A tyrosine on a helix of the target, a DUF5615 domain-containing protein, is touched by both chains of the starting antibody Fv. The site runs from this helix to a nearby strand bearing a phenylalanine. Every structure and binding effect described here is computed rather than measured.

Target: MIKFLADENFNNQIVRGILRQNPDIDLVRVQDVNLSGFDDPTVLDWAAKQERIVLTHDVATMITFAYQRIQVGLSMPGLFEVSRRVPVGLAIEEIILIAECSLEGEWEGQVRFLPLR

Starting antibody: VH: QVQLVQSGAEVKKPGSSVKVSCKASGGSFSEYPISWVRQAPGQGLEWMGGILPLADVTNYAQKFQGRVTITADESTSTAYMELSSLRSEDTAVYYCARNGFGIIGGHITPDDSSFIWGQGTTVTVSS VL: QSALTQPASVSASPGQSITISCTGTSSDIGGNNSVSWYQQHPGKAPKLLIFDVSKRASGVSHRFSGSKSGNTASLTISGLQAEDEADYYCSSFIPDLKIVFGTGTKVTVL

In silico complex, binder last:
């Protein structure tokens, strides 16, 4: 099952909803792993070493650093953006489906905007 | 290949607004950041702002914050830049451009198709 | 965000080599590989020469090459030809979808 890291500003209602519906999903928050206040390159590097997909509401800054990792041949397991306009219930359902149905490494080098089209 | 085709030249009075269009034809639109860049006569290139339609993310240069609005219409593959409260120093050629990367099939990749310029739109502001 | 610094002009004779510098900071050049070079002839839109520091765009002559050292990117034009007389701009794609352009360099072929 694929693993996630929610960035510091990711909506806690979504995090709690995911874990309530499927407590076997491995999802941690930046604040849970002592990365609060760290810059995006550090967060992305930690996520890559942990083989975690990053969840964010604000991809614009992170996408540049994700690209920089790819440019130099470093791993980027995945970066998922959920718009703040997406209903919480839909975000929860979509992330659970991805967690249960994805193969390991499926999202390497990818940036996706949830819900998937 | 993909082309960025801009709307025609405009002559405007001080205090008015201008809206320039930029249509992507022959390929993908929403997966590429689109920048608006201007060039006053005899001057260099100046970034005004950009949009990534796929993410619905827009950002502006500080200098233009409050006067510029950048939007996109995915159904027509068209980006727009509107500049308000025009002054004579806004006389310039306005370009739309891709000058970064694309998110192709979810993958972040640069290639030649990630770097395309529109033909430019001359905006003249005179009293 | 300050513009990237380029020399205002460079001139040389046909067949010579020139190098155009593009100096920024650790955040826009030093630690960033999203550096591009554009050629602009009068009345035309800019044309991509180099992206990702050193990658040549399709159809661009091998006389054009790019490199980076520290906070300075460089464009080298070898075997200078009359059609190379143009303005040249570097750029860096930085966080939040922003682009920083260089101040521009006019190349004159003597």

Numbering is sequential along each chain. Antibody residues are marked heavy or light, and unmarked residues belong to the target. Each candidate modifies the baseline, the best design so far.

## Candidate 1

Can heavy G106E with light F93V out-bind the baseline?

Result: No, it is predicted to fall far short. Heavy G106 in CDR-H3 shares a backbone hydrogen bond with V111, whereas glutamate rests against Q110 instead. Pairing with the strand may need glycine's flexibility, though light F93V, still skimming T64, could contribute.

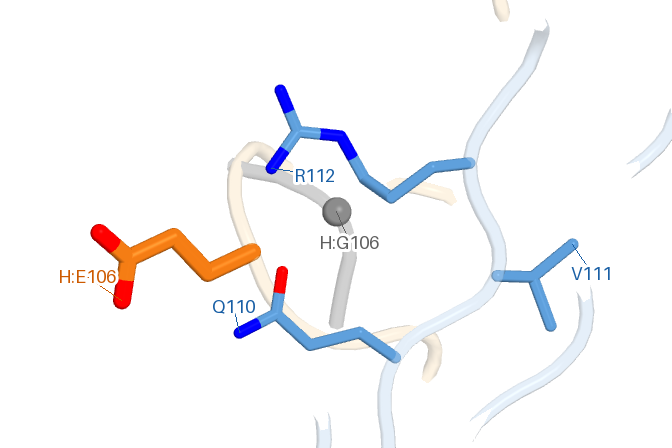
Heavy G106E is shown with the old residue gray, the new orange, and target Q110, V111 and R112 blue. Only one of the repeated predictions is pictured each time, with dashes for its possible hydrogen bonds; the text counts only contacts that most of the models share.

## Candidate 2

Would heavy D56W with light D96N bind less well than the baseline?

Result: Yes, far less well in the prediction. Tryptophan lies against R85 but cannot keep aspartate's salt bridge, and the light-chain asparagine loses a hydrogen bond to T61. Either polar loss could matter.

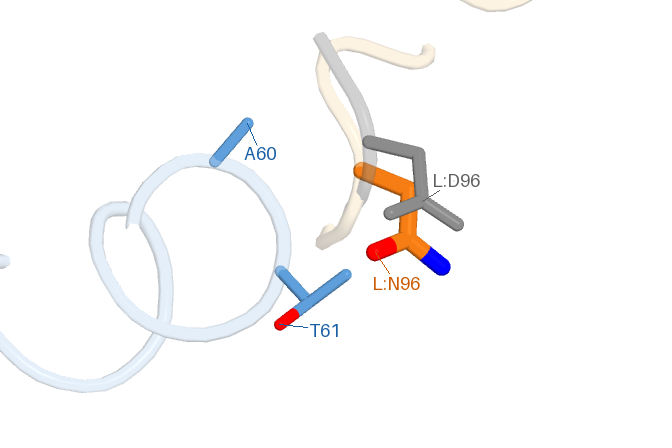
Light D96N appears beside target A60 and T61.

## Candidate 3

What is the expected effect of heavy A55L with light D96N?

Result: Binding is expected to diminish greatly. Heavy A55 in CDR-H2 sits against F113, where leucine may be too large. The variant cannot be placed reliably, so its contacts are unknown.

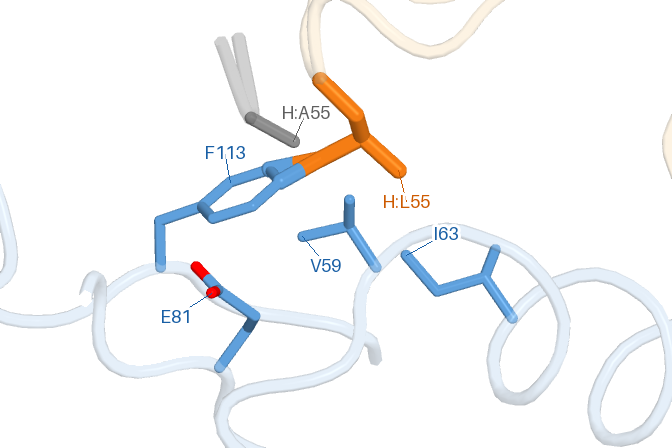
Heavy A55L is drawn with target V59, I63, E81 and F113.

## Candidate 4

Would heavy F101Y/I103L/I108F leave binding unaffected?

Result: No, predicted binding drops sharply. The original CDR-H3 side chains together cover a hydrophobic surface including I63, Y67, V111 and F113. No dependable pose emerges, which suggests that shape matters here even among chemically similar residues.

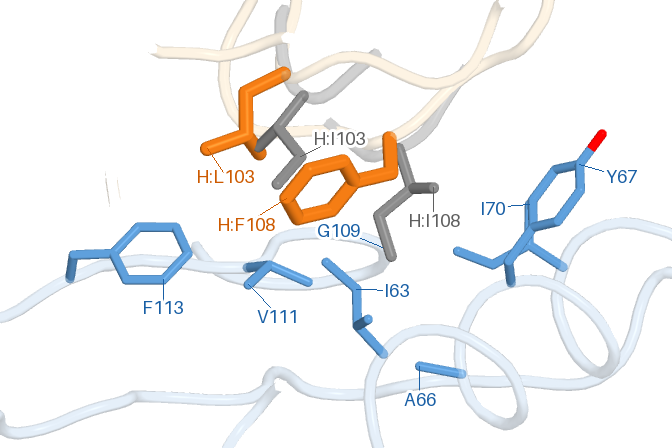
Heavy I103L/I108F is laid onto the earlier pose near target I63, Y67, V111 and F113.

## Candidate 5

Does heavy A55Y with light P95M show enhanced affinity?

Result: No, computed affinity is much diminished. The alanine contacts F113, and the CDR-L3 proline lies against T64 and F65. Added bulk or lost loop rigidity might be responsible, but the pose is too uncertain to tell.

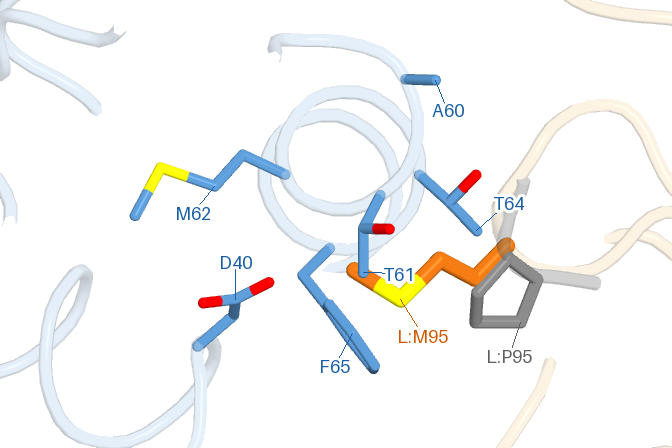
Light P95M is laid onto the earlier pose beside target T61, T64 and F65.

## Candidate 6

Can heavy A55G/V57T out-bind the baseline?

Result: Yes, it is predicted to, and both changes carry forward. Glycine gives up alanine's packing and only grazes E81 and F113, while threonine settles against A60, which valine hardly reached. Heavy I108 loses contact with I70. Removing a methyl group may let CDR-H2 sit more comfortably, but neither change is tested alone.

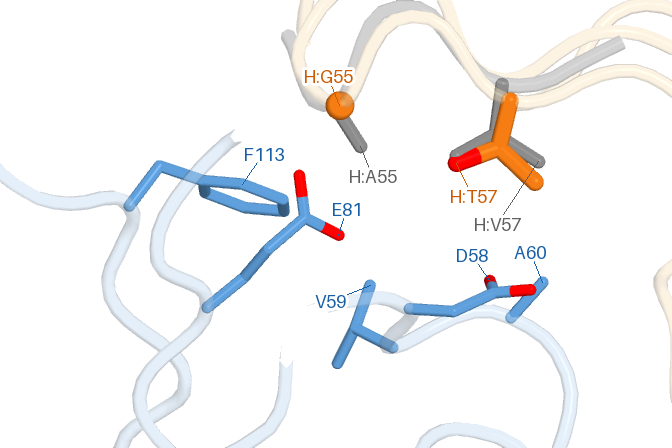
Heavy A55G/V57T appears with target A60, E81 and F113.

## Candidate 7

Would heavy H107T with light N33Y/S34M bind less well than the baseline?

Result: Yes, modelled binding is weaker. Threonine hydrogen-bonds to Q110 where histidine packed, and tyrosine reaches T64, F65 and Q68. Methionine, however, loses serine's hydrogen bond to Q71, a cost that may outweigh those gains.

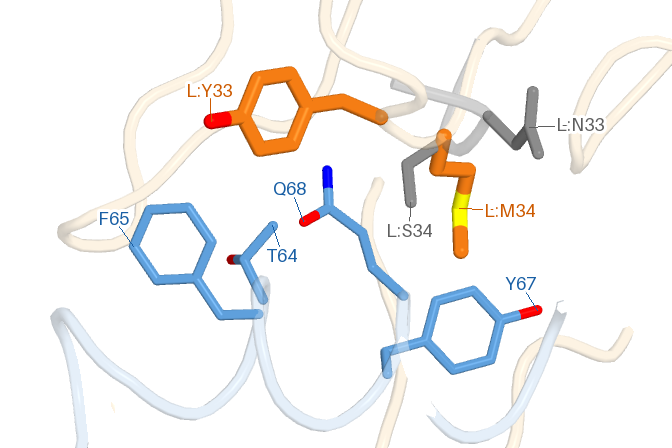
Light N33Y/S34M is shown near target T64, F65, Y67 and Q68, with the old binder laid onto the new pose.

## Candidate 8

What should we expect from heavy L52Y/G55H with light S34D?

Result: Much weaker binding is expected, with no trustworthy pose. Two residues that only brush F113 acquire rings, and the serine bonded to Q71 gives way to a charge. Crowding is one possible cause.

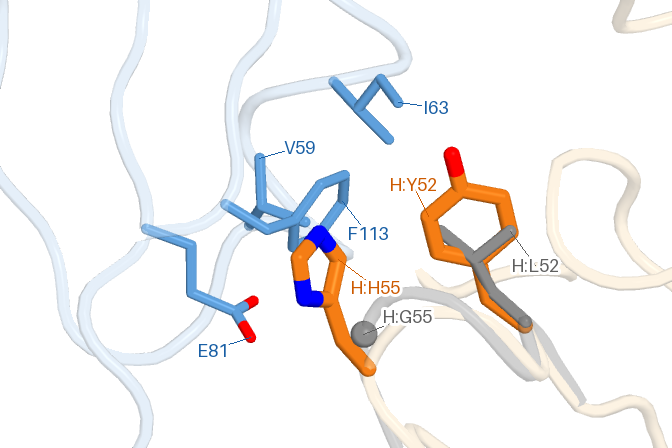
Heavy L52Y/G55H is laid onto the earlier pose near target I63, E81 and F113.

## Candidate 9

Would heavy G55R/D56N with light L97Q leave binding unaffected?

Result: No, predicted binding drops steeply. The changes remove the charge paired with R85, put a positive side chain nearby, and replace a leucine on A60 with a polar residue. All could hurt, but no reliable structure distinguishes them.

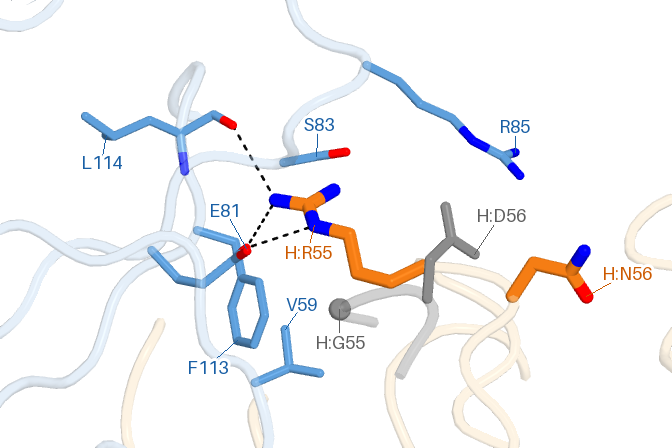
Heavy G55R/D56N is drawn with target E81, R85 and F113.

## Candidate 10

Does heavy L54F/G55Q/H107F show enhanced affinity?

Result: No, predicted affinity is diminished. The phenylalanines keep the existing contacts with F113 and Q110, and glutamine adds a hydrogen bond to E81. These contacts do not explain the decline.

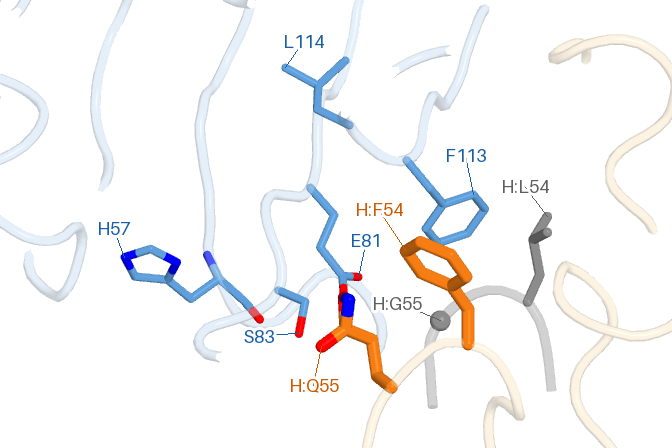
Heavy L54F/G55Q appears beside target E81, S83 and F113.

## Candidate 11

Can heavy P110V with light N32F out-bind the baseline?

Result: Yes, in the prediction it can, and it becomes the baseline. Valine keeps proline's contact with Y67. In CDR-L1, phenylalanine trades a hydrogen bond to Q68 for packing against T64 and F65. The light G31 backbone now bonds to Q68, and light D52 gains packing with Y67. Covering more helix while keeping Q68 satisfied plausibly helps.

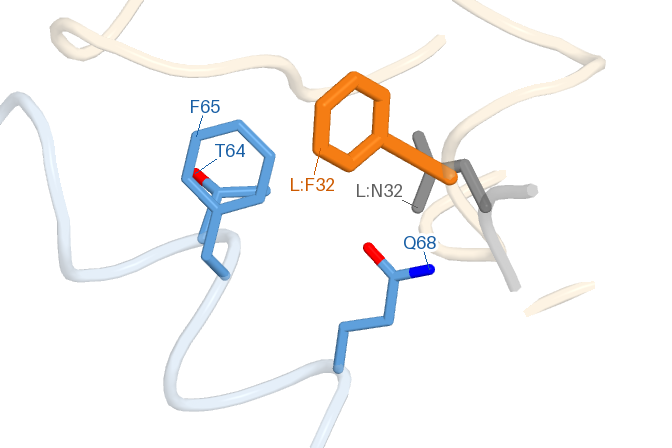
Light N32F is shown with target T64, F65 and Q68.

## Candidate 12

Would heavy L54F/D56T/V110I bind better or less well than the baseline?

Result: Less well, as modelled. Phenylalanine still meets F113 and isoleucine still meets Y67, but threonine touches R85 without aspartate's salt bridge. That loss, or light D52 no longer pressing against Y67, may account for it.

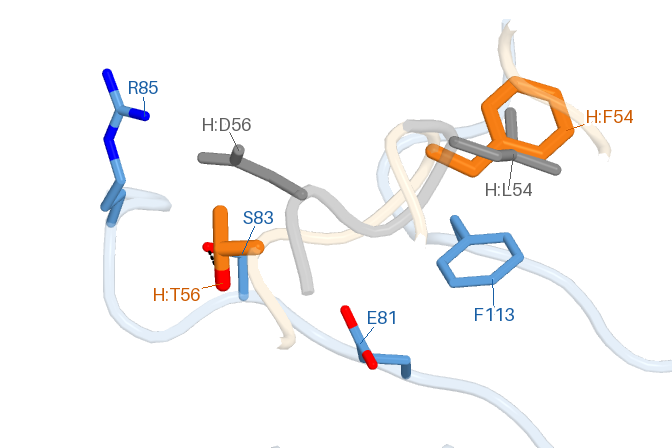
Heavy L54F/D56T is drawn near target E81, R85 and F113.

## Candidate 13

What is the expected effect of heavy G55F/G105S?

Result: Binding is expected to diminish. Serine preserves the backbone bond to R112. Phenylalanine spreads across V59, E81 and V111 through F113, but heavy L54 and heavy I103 both lose their hold on F113. The new ring seems to displace its neighbours.

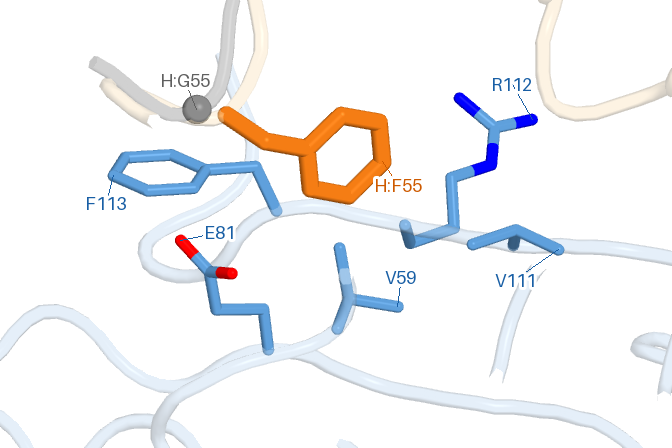
Heavy G55F appears among target V59, E81, V111, R112 and F113.

## Candidate 14

Would heavy N99D/H107F with light N33S leave binding unaffected?

Result: No, predicted binding rises, and all three changes are kept. Phenylalanine extends histidine's contact with Q110 to G109. Serine hydrogen-bonds to Q71, which asparagine only brushed, and light F32 now reaches Q68. Heavy position 99 makes no lasting target contact either way. Heavy H107F also appeared in the losing candidate 10, so the credit stays with this combination.

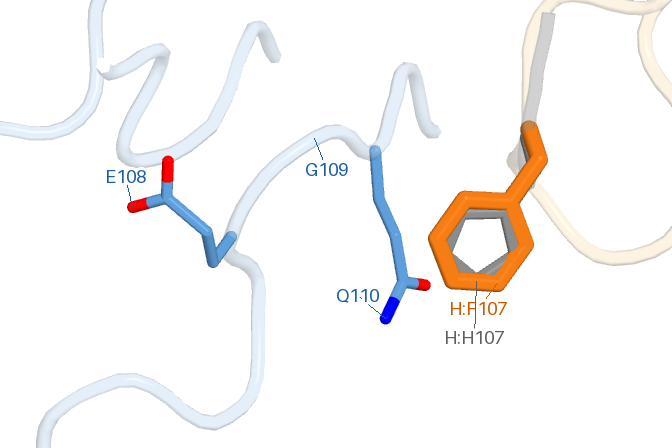
Heavy H107F is shown beside target E108, G109 and Q110.

## Candidate 15

Does heavy G55M/F101W show enhanced affinity?

Result: No, computed affinity is greatly diminished. Methionine reaches V59, S83 and F113, and tryptophan keeps the I63 contact while bonding to T64. Light S33, however, loses its bond to Q71. The extra bulk may disturb the fit elsewhere.

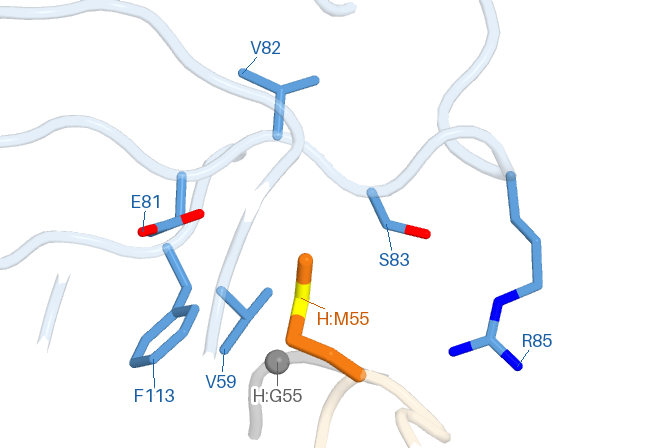
Heavy G55M is drawn with target V59, S83 and F113.

## Candidate 16

Can heavy V110I with light S33N out-bind the baseline?

Result: No, it is predicted to fall short. Isoleucine meets Y67 as valine does, while restoring asparagine forfeits the hydrogen bond to Q71. This supports a role for serine, although heavy V110I also featured in the weaker candidate 12.

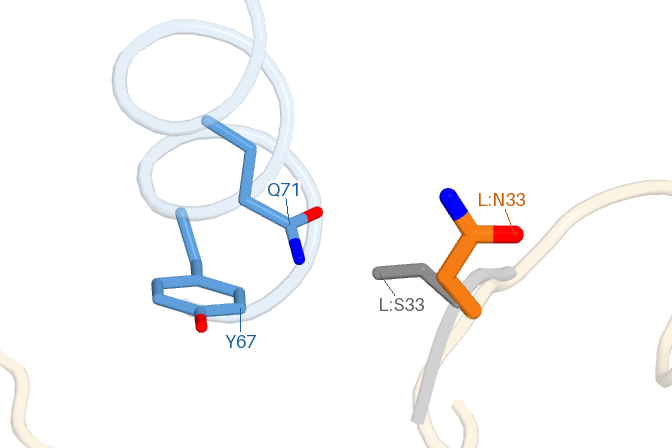
Light S33N appears with target Y67 and Q71.

## Candidate 17

Would heavy I108M with light P95Y/D96L bind better or less well than the baseline?

Result: Far less well, by prediction. Methionine keeps I63 and Y67 but loses isoleucine's contacts with A66 and V111. In CDR-L3, tyrosine loses F65, and leucine bonds through its backbone to T64 rather than A60. Light-chain hydrogen bonds to Y67 and Q71 also vanish, suggesting a broadly disturbed fit.

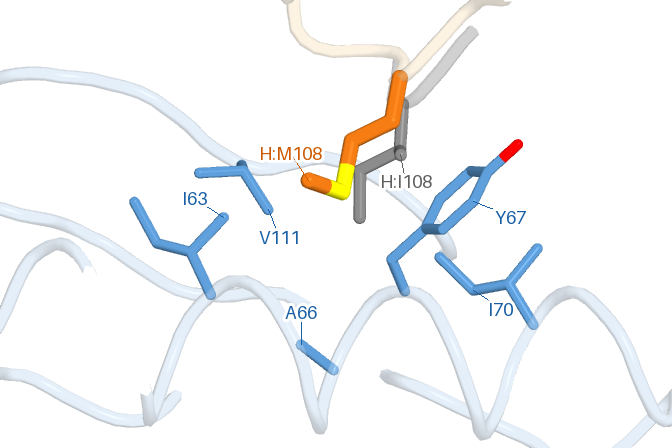
Heavy I108M is shown among target I63, A66, Y67, I70 and V111.

## The final design

Candidate 14 is the overall best, predicted to bind far better than the start, with a confidently modelled interface. It carries heavy A55G/V57T/N99D/H107F/P110V and light N32F/N33S.

Final antibody: VH: QVQLVQSGAEVKKPGSSVKVSCKASGGSFSEYPISWVRQAPGQGLEWMGGILPLGDTTNYAQKFQGRVTITADESTSTAYMELSSLRSEDTAVYYCARDGFGIIGGFITVDDSSFIWGQGTTVTVSS VL: QSALTQPASVSASPGQSITISCTGTSSDIGGFSSVSWYQQHPGKAPKLLIFDVSKRASGVSHRFSGSKSGNTASLTISGLQAEDEADYYCSSFIPDLKIVFGTGTKVTVL

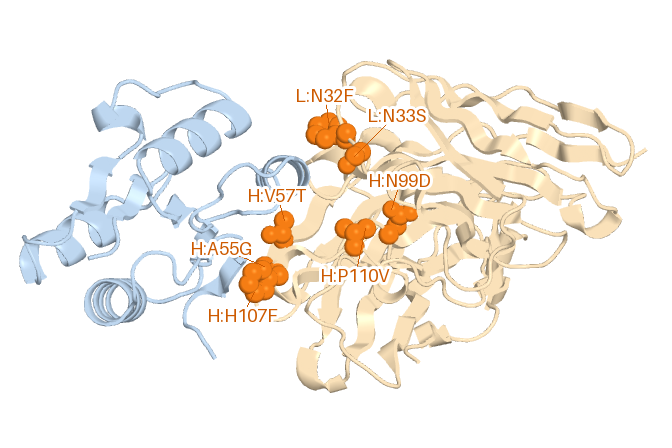
The final complex shows the target pale blue and the binder pale orange, with side chains that differ from the start as orange spheres.

## What the predictions favor

Because every candidate combines changes, preferences at single positions are inferences. Along the strand, the predictions favor backbone hydrogen bonds from heavy G105 and heavy G106 to R112 and V111, with an aromatic heavy F107 over G109 and Q110. Hydrophobic heavy L54 and heavy I103 cover F113, while heavy F101 and the branched heavy I108 and heavy V110 cover the helix around I63 and Y67.

Elsewhere on the helix, they favor the rings of light F32 and light P95 against T64 and F65, with short polar partners for hydrogen bonds: light S33 for Q71 and light D52 for Y67. Heavy T57 and light L97 rest on A60.

The predictions discourage replacing heavy D56 or light D96, even though the final model lacks the former's salt bridge and places the latter near the like-charged D58. Avoid reshaping the hydrophobic core of CDR-H3, and above all avoid bulk at heavy position 55: every candidate with something larger than alanine there loses, even when it gains contacts.